The chemical problem posed by this KTSC domain-containing protein from Pseudomonadota was to recognize nonpolar and polar groups lying side by side. The site offered helices bearing proline, valine and alanine close to charged side chains, together with a loop displaying serine and asparagine. A binder had to cover the hydrocarbon while leaving the neighbouring polar groups either water or a hydrogen-bond partner.

Target sequence: MDRYKNLSGQSNVVAYELAQGSISVEFASGTYRTYVYDSNRPGPVMVAELQRLAVAGRGLNSYISSVVKSNFSRKY

Starting antibody Fv: VH: QITLKESGPTLVKPTQTLTLTCTFSGFSLDDSGVVMSWIRQPPGKALEWLASILANGLKLYNPSLKSRLTVTKDTSKNQVVLTMTNMDPVDTATYYCARLRTNSLDYWGQGTLVTVSS VL: DIQMTQSPSSLSTSVGDRVTITCRASQDISNKLAWYQQKPGKAPKLLIYDASTLQSGVASRFSGSGSGTDFTFTISSLQPEDVATYFCQQYYTLPFTFGQGTKLEIK

Co-folded model of the target and the binder:
């Protein structure tokens, strides 16, 4: 996994892993730490935005909480 | 009341650049999960997705046309703009803008026929 | 790219008849398929998404089923206002791709 830059300093996201048509996001806290987003859930447009925000290091957790919400494929 | 309307030239000569504007009302690009898209339909043929643009600036293009397409937005004017370079007679089609919401195209403009001819 | 193939290309039938249209994807698309209705000179209208979920405000005579590669769209009892072209769209992967359409007419 790659480290999330956390440019705001306020994000609970610590790391991410990019793959073709998917992204895994690791959070610092919670019952589940890793959430997988793919073509099945939430679909290719939102996955593309999640990937962009992950690389940018800003806005990823906010986009998840306000737009993607519970529309993930898997959690660990 | 949600409305979308395409505007621009209806006749373009081969090699020229097409610029189309979609003006919409009843929602904002900043609304949660909104994506604006451009789709075309050549006469008698299937619809073809061209491009999409998100509030945060992400632009997605059909790979087969990516080198010819640019999509931009002006959120304050409720507009998205498609530019397509090097037009050819095979690009004659009705061009639609549409809103993508939760992976489906729930509102469409009426479309504008663009004819590419000498 | 995922190719979407519809069958039949055209269909002529009577008011009150059951109409069935099929759509096949060139690879597994899960349930990520929408059905649209397009009347001549008009923009497409979304009828069904996620293969089987009816869009709000759409008449209950329309339905969809399927998963994976094979999908079916049904009009349980054809009405005069249903004369249109119907087509499917996959949104499992980019680019989004559409079926070529089925033109529905009344005898």
């Amino acid at each position: 996994m790659d480290r999330y830059k956390n440019l705001s300093g306020q994000s609970n996201v610590v790391a991410y892993e990019l793959a073709q048509g998917s992204i895994s996001v690791e959070f610092a806290s919670g019952t589940y730490r890793t959430y997988v987003y793919d073509s099945n859930r939430p679909g290719p447009v939102m996955v593309a935005e999640l990937q962009r925000l992950a690389v940018a290091g800003r806005g990823l957790n906010s986009y998840i909480s306000s737009v993607v919400k519970s529309n993930f494929s898997r959690k660990y | 009341q949600i409305t979308l309307k395409e505007s621009g030239p209806t006749l373009v000569k081969p090699t020229q650049t097409l610029t189309l504007t979609c003006t919409f009302s009843g929602f904002s690009l900043d609304d949660s999960g909104v994506v604006m898209s451009w789709i075309r339909q050549p006469p008698g043929k299937a619809l073809e997705w061209l491009a999409s643009i998100l509030a945060n600036g992400l632009k997605l293009y059909n790979p087969s046309l990516k080198s010819r397409l640019t999509v931009t937005k002006d959120t304050s004017k409720n507009q998205v703009v498609l530019t397509m370079t090097n037009m050819d007679p095979v690009d004659t089609a009705t061009y639609y803008c549409a809103r993508l919401r939760t992976n489906s195209l729930d509102y469409w403009g009426q479309g504008t026929l663009v004819t590419v001819s000498s | 790219d995922i190719q979407m193939t519809q069958s039949p290309s055209s269909l002529s039938t009577s008011v009150g008849d059951r109409v069935t249209i099929t759509c096949r994807a060139s690879q597994d698309i899960s349930n990520k398929l929408a059905w649209y209705q397009q009347k001549p000179g008009k923009a497409p209208k979304l009828l069904i998404y996620d293969a089987s979920t009816l869009q709000s405000g759409v008449a209950s005579r329309f339905s969809g089923s399927g998963s994976g590669t094979d999908f079916t769209f049904t009009i349980s009892s054809l009405q005069p206002e249903d004369v249109a072209t119907y087509f499917c769209q996959q949104y499992y992967t980019l680019p989004f791709t559409f079926g070529q359409g089925t033109k529905l007419e009344i005898k």

All structures and binding effects described here were computed, and none was measured. Antibody residues carry the prefix H: for the heavy chain or L: for the light chain, target residues have no prefix, and numbering runs sequentially along each chain.

In the starting model, the target's helical Val45 was surrounded by H:Val35, H:Leu54, H:Leu60, H:Leu100 and L:Phe96, while L:Leu94 rested on Pro44. Farther along the helix, H:Asn56 and H:Leu58 met the region around Glu49. The light chain held the loop at Ser39 and Asn40, and H:Asn103 and H:Ser32 hydrogen-bonded to the backbone at Pro42 and Ser66, respectively. Each variant was made from, and compared with, the best design so far, called the template.

## Variant 1: L:Lys32→Leu

With L:Lys32→Leu, in CDR-L1, the antibody was predicted to bind much more weakly. The lysine had lain against Asn40 and donated a hydrogen bond to its backbone. Leucine offers hydrocarbon but no side-chain donor, which probably made it a poor partner for this polar loop. The variant could not be placed reliably on the target, so its own contacts were unknown. Lysine stayed.

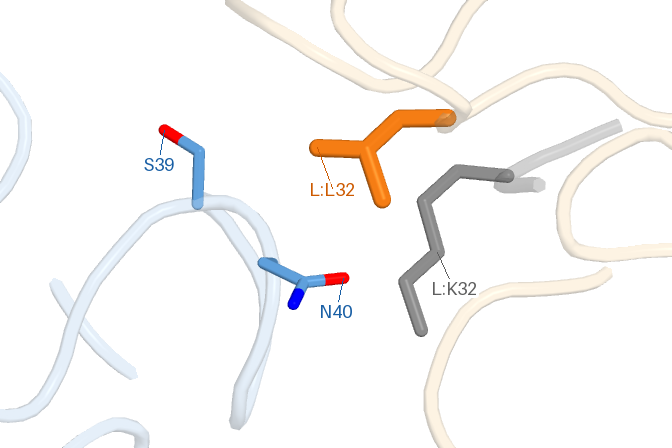
L:Lys32→Leu beside Ser39 and Asn40, with the old side chain in gray, the new one in orange and target residues in blue. Here and below, any dashes link polar atoms that lie close in one sampled model; the text counts only contacts that most of the models share.

## Variant 2: L:Lys32→Gly

Removing the same side chain with L:Lys32→Gly lowered predicted affinity, and again no dependable binding geometry emerged. Neither glycine nor leucine could reproduce lysine's hydrogen bond to Asn40, a plausible common cause of the losses. Glycine may have cost less because it forced no branched, nonpolar group against the loop. The template was unchanged.

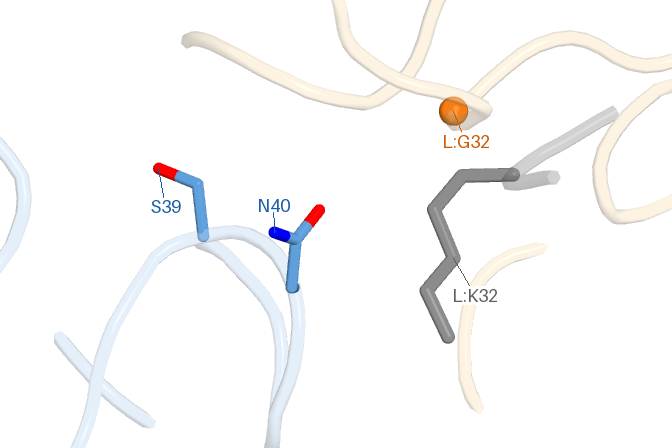
L:Lys32→Gly beside the target's Ser39 and Asn40.

## Variant 3: H:Ser32→Pro

H:Ser32→Pro, in CDR-H1, made the modelled interaction stronger. Serine had hydrogen-bonded to the backbone of Ser66, whereas proline only grazed Ser66 and Val67, so the contacts alone did not explain the gain. Proline restricts backbone rotation and may have held the antibody loop in a suitable shape. A surface hydrogen bond can also be worth little, since water competes for both partners. This variant became the template.

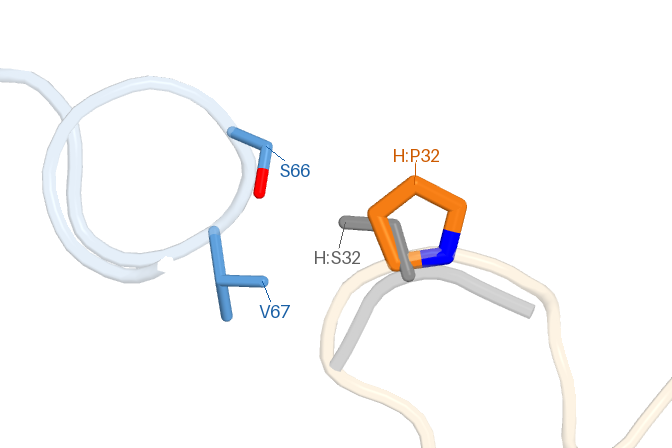
H:Ser32→Pro with the target's Ser66 and Val67.

## Variant 4: L:Leu94→Ile

After L:Leu94→Ile, in CDR-L3, predicted affinity was far lower. Leucine had rested against the ring of Pro44, but the isoleucine complex was too uncertain for contacts to be assigned. The two side chains are isomers, which pointed to shape as the cause: isoleucine branches next to the backbone, where it may have crowded its neighbours or missed the proline. Leucine was retained.

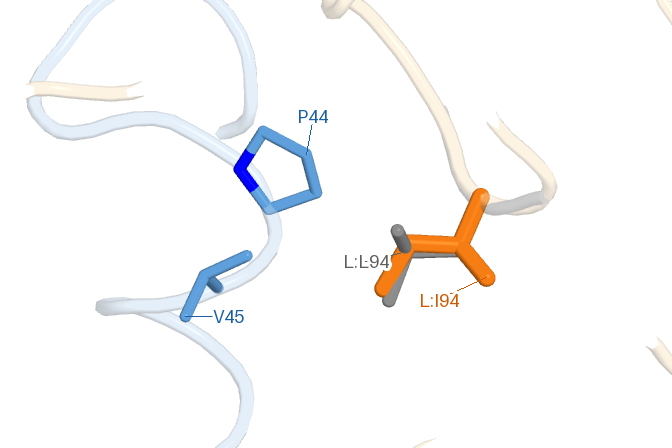
L:Leu94→Ile near Pro44 and Val45 of the target.

## Variant 5: L:Leu94→Tyr

The L:Leu94→Tyr variant was also predicted to bind much more weakly, and it was set aside. No trustworthy arrangement showed what replaced the contact between leucine and Pro44. Aromatic rings often stack well on proline, but only when they have room to approach it. Together with the isoleucine result, this suggested a space closely matched to leucine's outline.

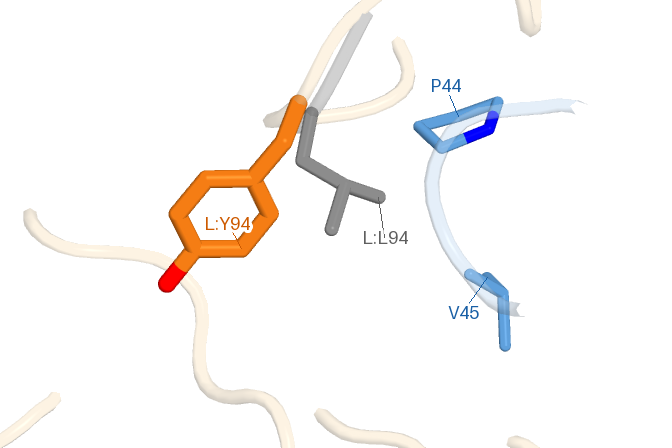
L:Leu94→Tyr near Pro44 and Val45, with the variant laid onto the template's pose.

## Variant 6: H:Arg101→Tyr

H:Arg101→Tyr, in CDR-H3, raised predicted affinity. Neither residue kept up a contact with the target, but elsewhere H:Pro32 now settled against Val67. The benefit was therefore probably indirect. Exchanging a flexible cation for a neutral aromatic ring may have adjusted how the heavy-chain loops sat together, although the contacts did not establish a mechanism. The mutation joined H:Pro32 in the template.

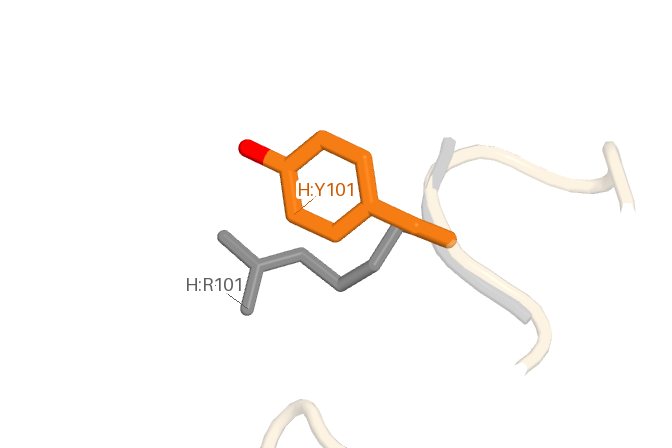
H:Arg101→Tyr, with no target residue close enough to be drawn.

## Variant 7: H:Pro32→Leu

With H:Pro32→Leu, the modelled interaction became weaker. The template's proline lay against Val67, while leucine, despite its greater size, made only glancing contact with Ser66 and Val67. Proline had now outperformed both a small polar residue and a larger nonpolar one, consistent with a benefit from its compact, constrained ring. It remained in place.

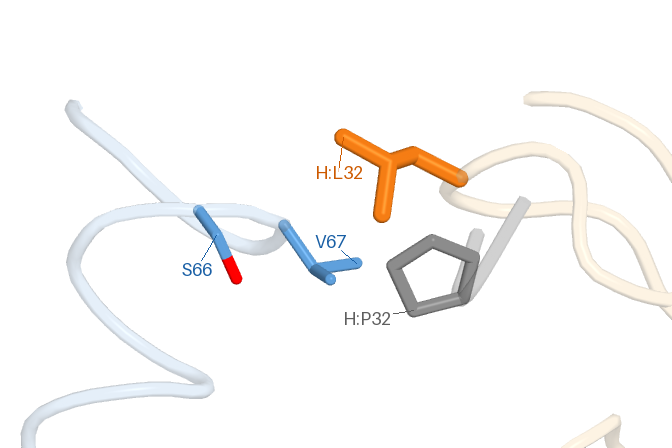
H:Pro32→Leu alongside the target's Ser66 and Val67.

## Variant 8: H:Val35→Ile

H:Val35→Ile added a single carbon in CDR-H1 and sharply lowered predicted affinity. Both side chains pressed against Val45, so no lost contact accounted for the drop. Because other antibody residues already clustered around that target valine, the extra bulk may have disturbed their collective fit. The template kept H:Val35.

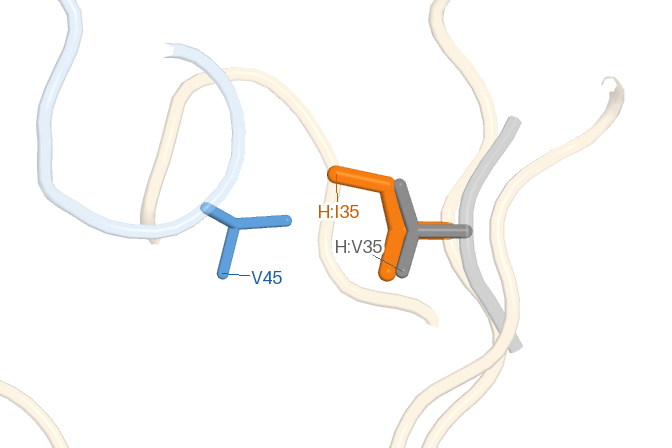
H:Val35→Ile against the target's Val45.

## Variant 9: H:Gly33→Ile

H:Gly33→Ile, also in CDR-H1, left predicted affinity about the same. Glycine had only brushed Val67, and isoleucine reached a different partner, Met46. Such a nonpolar contact is usually favorable, but its value may have been offset by the cost of fitting a branched residue where glycine had been. The mutation was not carried forward.

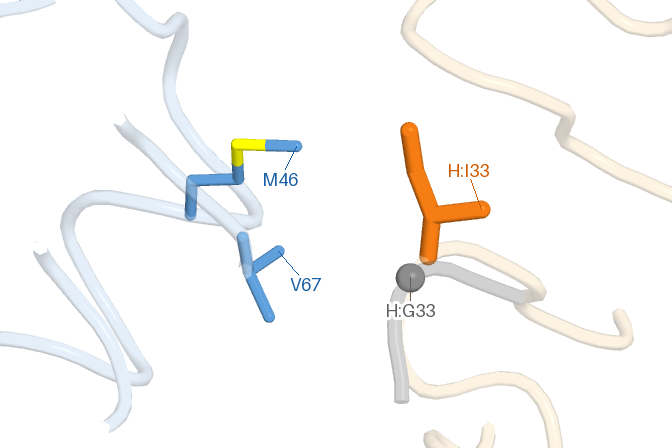
H:Gly33→Ile with Met46 and Val67 of the target.

## Variant 10: H:Leu60→Met

The antibody carrying H:Leu60→Met, in CDR-H2, was predicted to bind far more weakly. Methionine touched Val45 just as leucine had, leaving the loss without an obvious explanation in the contacts. Its unbranched, more flexible chain may have filled the space less snugly and cost more to immobilize. As at H:Val35, nonpolar character alone seemed insufficient, and the mutation was dropped.

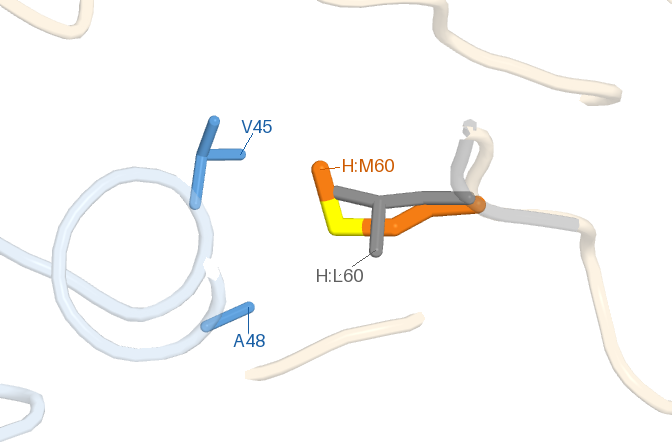
H:Leu60→Met near the target's Val45 and Ala48.

## Variant 11: L:Tyr92→Asn

L:Tyr92→Asn, in CDR-L3, greatly weakened the modelled interaction. Tyrosine had covered Ser39 and Asn40 while its own backbone hydrogen-bonded to Ser39. With asparagine, the antibody's position on the target was uncertain, as was the fate of that bond. A short amide is costly to remove from water and may have found no suitable partner here. Tyrosine stayed.

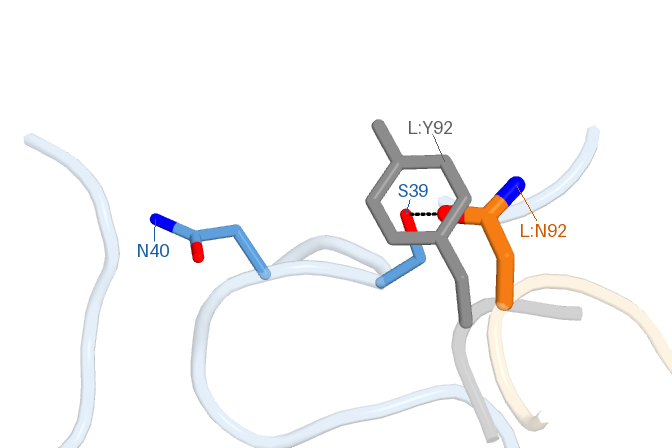
L:Tyr92→Asn at the target loop bearing Ser39 and Asn40.

## Variant 12: L:Tyr92→Phe

With L:Tyr92→Phe, predicted affinity was essentially unchanged. Phenylalanine preserved both the packing over Ser39 and Asn40 and the hydrogen bond to Ser39, which came from the antibody backbone. The tyrosine hydroxyl, the only group removed, thus appeared dispensable. In the absence of a gain, the template kept tyrosine.

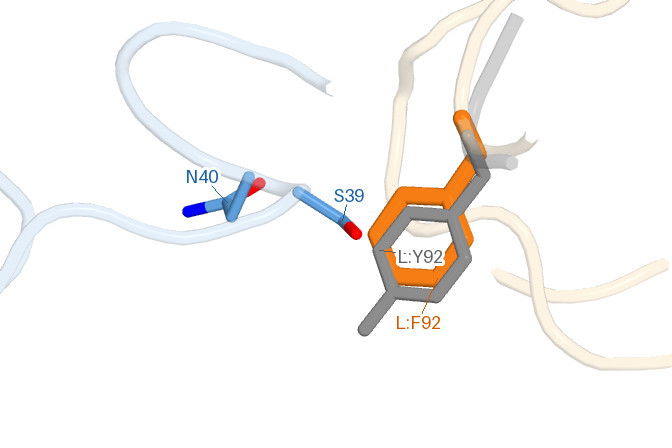
L:Tyr92→Phe beside the target's Ser39 and Asn40.

## Variant 13: L:Tyr92→Thr

The L:Tyr92→Thr variant was predicted to bind about as tightly as the template. Yet threonine merely skimmed Ser39, Asn40 and Pro44, and both the backbone bond to Ser39 and the hydrogen bond from L:Ser30 to Asn40 disappeared. The contacts did not reveal why this was tolerated. An aromatic ring was evidently not required, so asparagine's penalty more likely reflected its own polarity or conformational preferences than its small size. Threonine was not adopted.

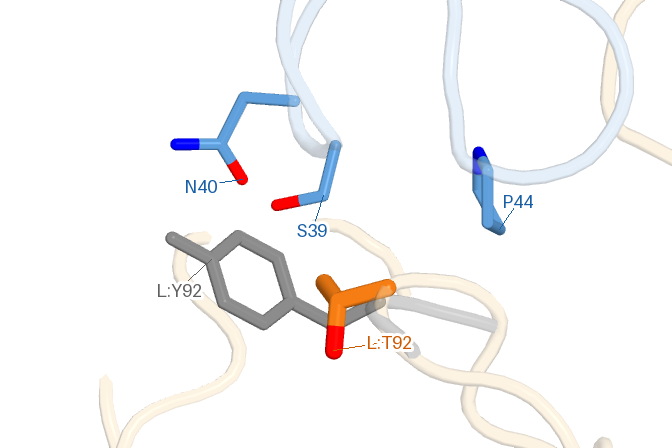
L:Tyr92→Thr with the target's Ser39, Asn40 and Pro44.

## Variant 14: L:Leu94→Glu

L:Leu94→Glu brought a steep fall in predicted affinity, and the resulting model was too doubtful to interpret in detail. A carboxylate in leucine's place would have to shed water beside Pro44, which offers neither a positive charge nor a hydrogen-bond donor. Taken with isoleucine and tyrosine, glutamate suggested that both the shape and the nonpolar character of leucine mattered. The template stood.

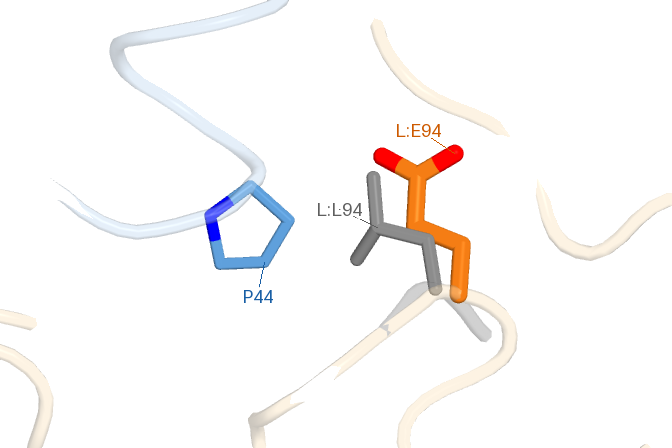
L:Leu94→Glu near Pro44, with the variant superimposed on the template's pose.

## Variant 15: H:Leu58→Pro

After H:Leu58→Pro, in CDR-H2, the modelled interaction was weaker. Leucine had spanned Ala48, Glu49 and Arg52 along the target helix, where even charged residues offer hydrocarbon stems for packing. Proline still met Glu49 and Arg52 but no longer reached Ala48. Reduced coverage, perhaps compounded by an unsuitable backbone constraint, was the likely cost. Leucine was kept.

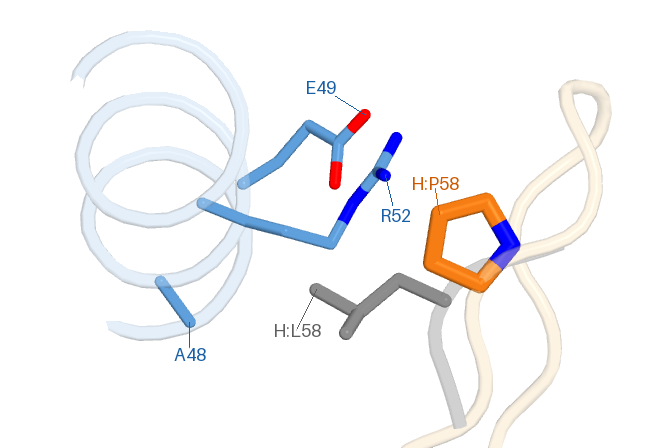
H:Leu58→Pro facing Glu49 and Arg52 of the target.

## Variant 16: H:Leu58→Asp

H:Leu58→Asp likewise lowered predicted affinity. Of leucine's partners, aspartate retained only Glu49, bringing two negative charges close together. The wider interface shifted as well: H:Pro32 left Val67, and the hydrogen bonds from H:Asn56 to Glu49 and from L:Ser30 to Asn40 were lost. New contacts of H:Leu60 with Ala48 and L:Lys32 with Ser39, plus a hydrogen bond from L:Gln27 to Gln20, did not compensate. As with proline, poorer coverage of the helix probably contributed, here accompanied by repulsion. The variant was discarded.

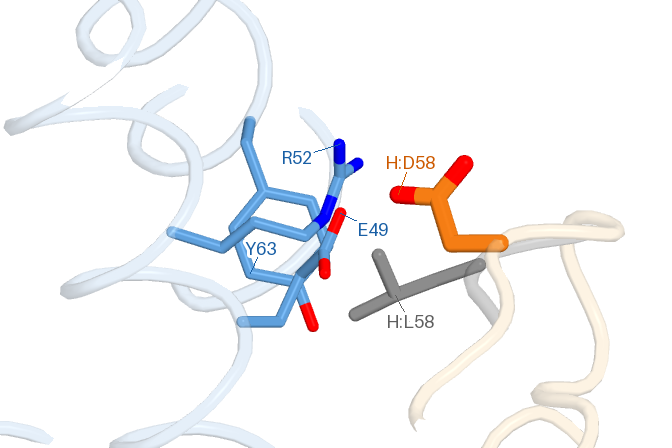
H:Leu58→Asp with Glu49, Arg52 and Tyr63, the template antibody laid onto the variant's pose.

## Variant 17: H:Asn56→Ser

With H:Asn56→Ser, in CDR-H2, the antibody was predicted to bind more tightly. Both residues hydrogen-bonded to Glu49, so the gain involved no new partner. Serine's short hydroxyl side chain may have met the carboxylate with better geometry, or given up less freedom in doing so, than asparagine's longer amide. The mutation entered the template.

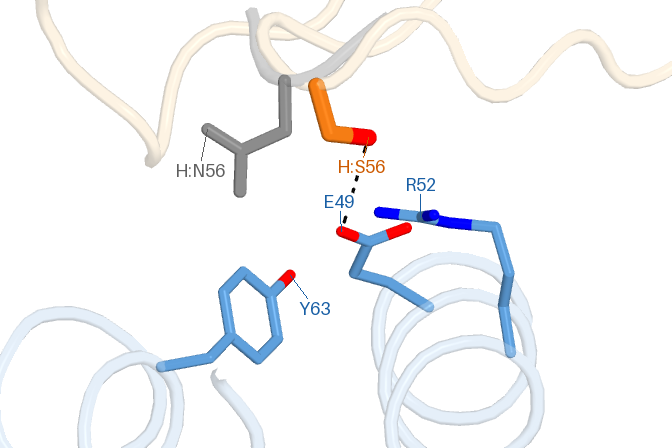
H:Asn56→Ser with the target's Glu49, Arg52 and Tyr63.

## The resulting design and its site

The best design in the series combined H:Ser32→Pro, H:Arg101→Tyr and H:Asn56→Ser with an unchanged light chain. It was predicted to bind much more tightly than the starting antibody, and its interface was modelled with confidence.

Final sequence: VH: QITLKESGPTLVKPTQTLTLTCTFSGFSLDDPGVVMSWIRQPPGKALEWLASILASGLKLYNPSLKSRLTVTKDTSKNQVVLTMTNMDPVDTATYYCARLYTNSLDYWGQGTLVTVSS VL: DIQMTQSPSSLSTSVGDRVTITCRASQDISNKLAWYQQKPGKAPKLLIYDASTLQSGVASRFSGSGSGTDFTFTISSLQPEDVATYFCQQYYTLPFTFGQGTKLEIK

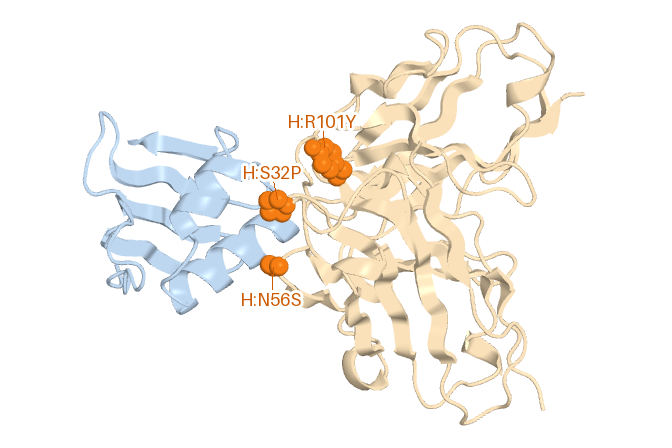
The final complex, with the target in pale blue, the antibody in pale orange and side chains that differ from the start as orange spheres.

The predictions favored a closely fitted nonpolar centre, with H:Val35, H:Leu54, H:Leu60, H:Leu100 and L:Phe96 around Val45, L:Leu94 on Pro44, and H:Leu58 across Ala48, Glu49 and Arg52. Of these, H:Leu54, H:Leu100 and L:Phe96 were never varied, so their roles rested on modelled contacts alone, as did that of H:Asn103 at Pro42.

Around that centre, the models preferred a small hydrogen-bond donor, H:Ser56, for Glu49 and a long one, L:Lys32, for the backbone of Asn40. They also favored a rigid H:Pro32 beside Val67 and, away from direct contact, H:Tyr101 over arginine. There was some latitude at H:Gly33, which accepted isoleucine, and at L:Tyr92, which accepted phenylalanine or threonine but not asparagine. The predictions argued against acidic residues facing Pro44 or Glu49, against removing the lysine at Asn40, and against reshaping the side chains on Pro44 and Val45, where even conservative exchanges were very costly.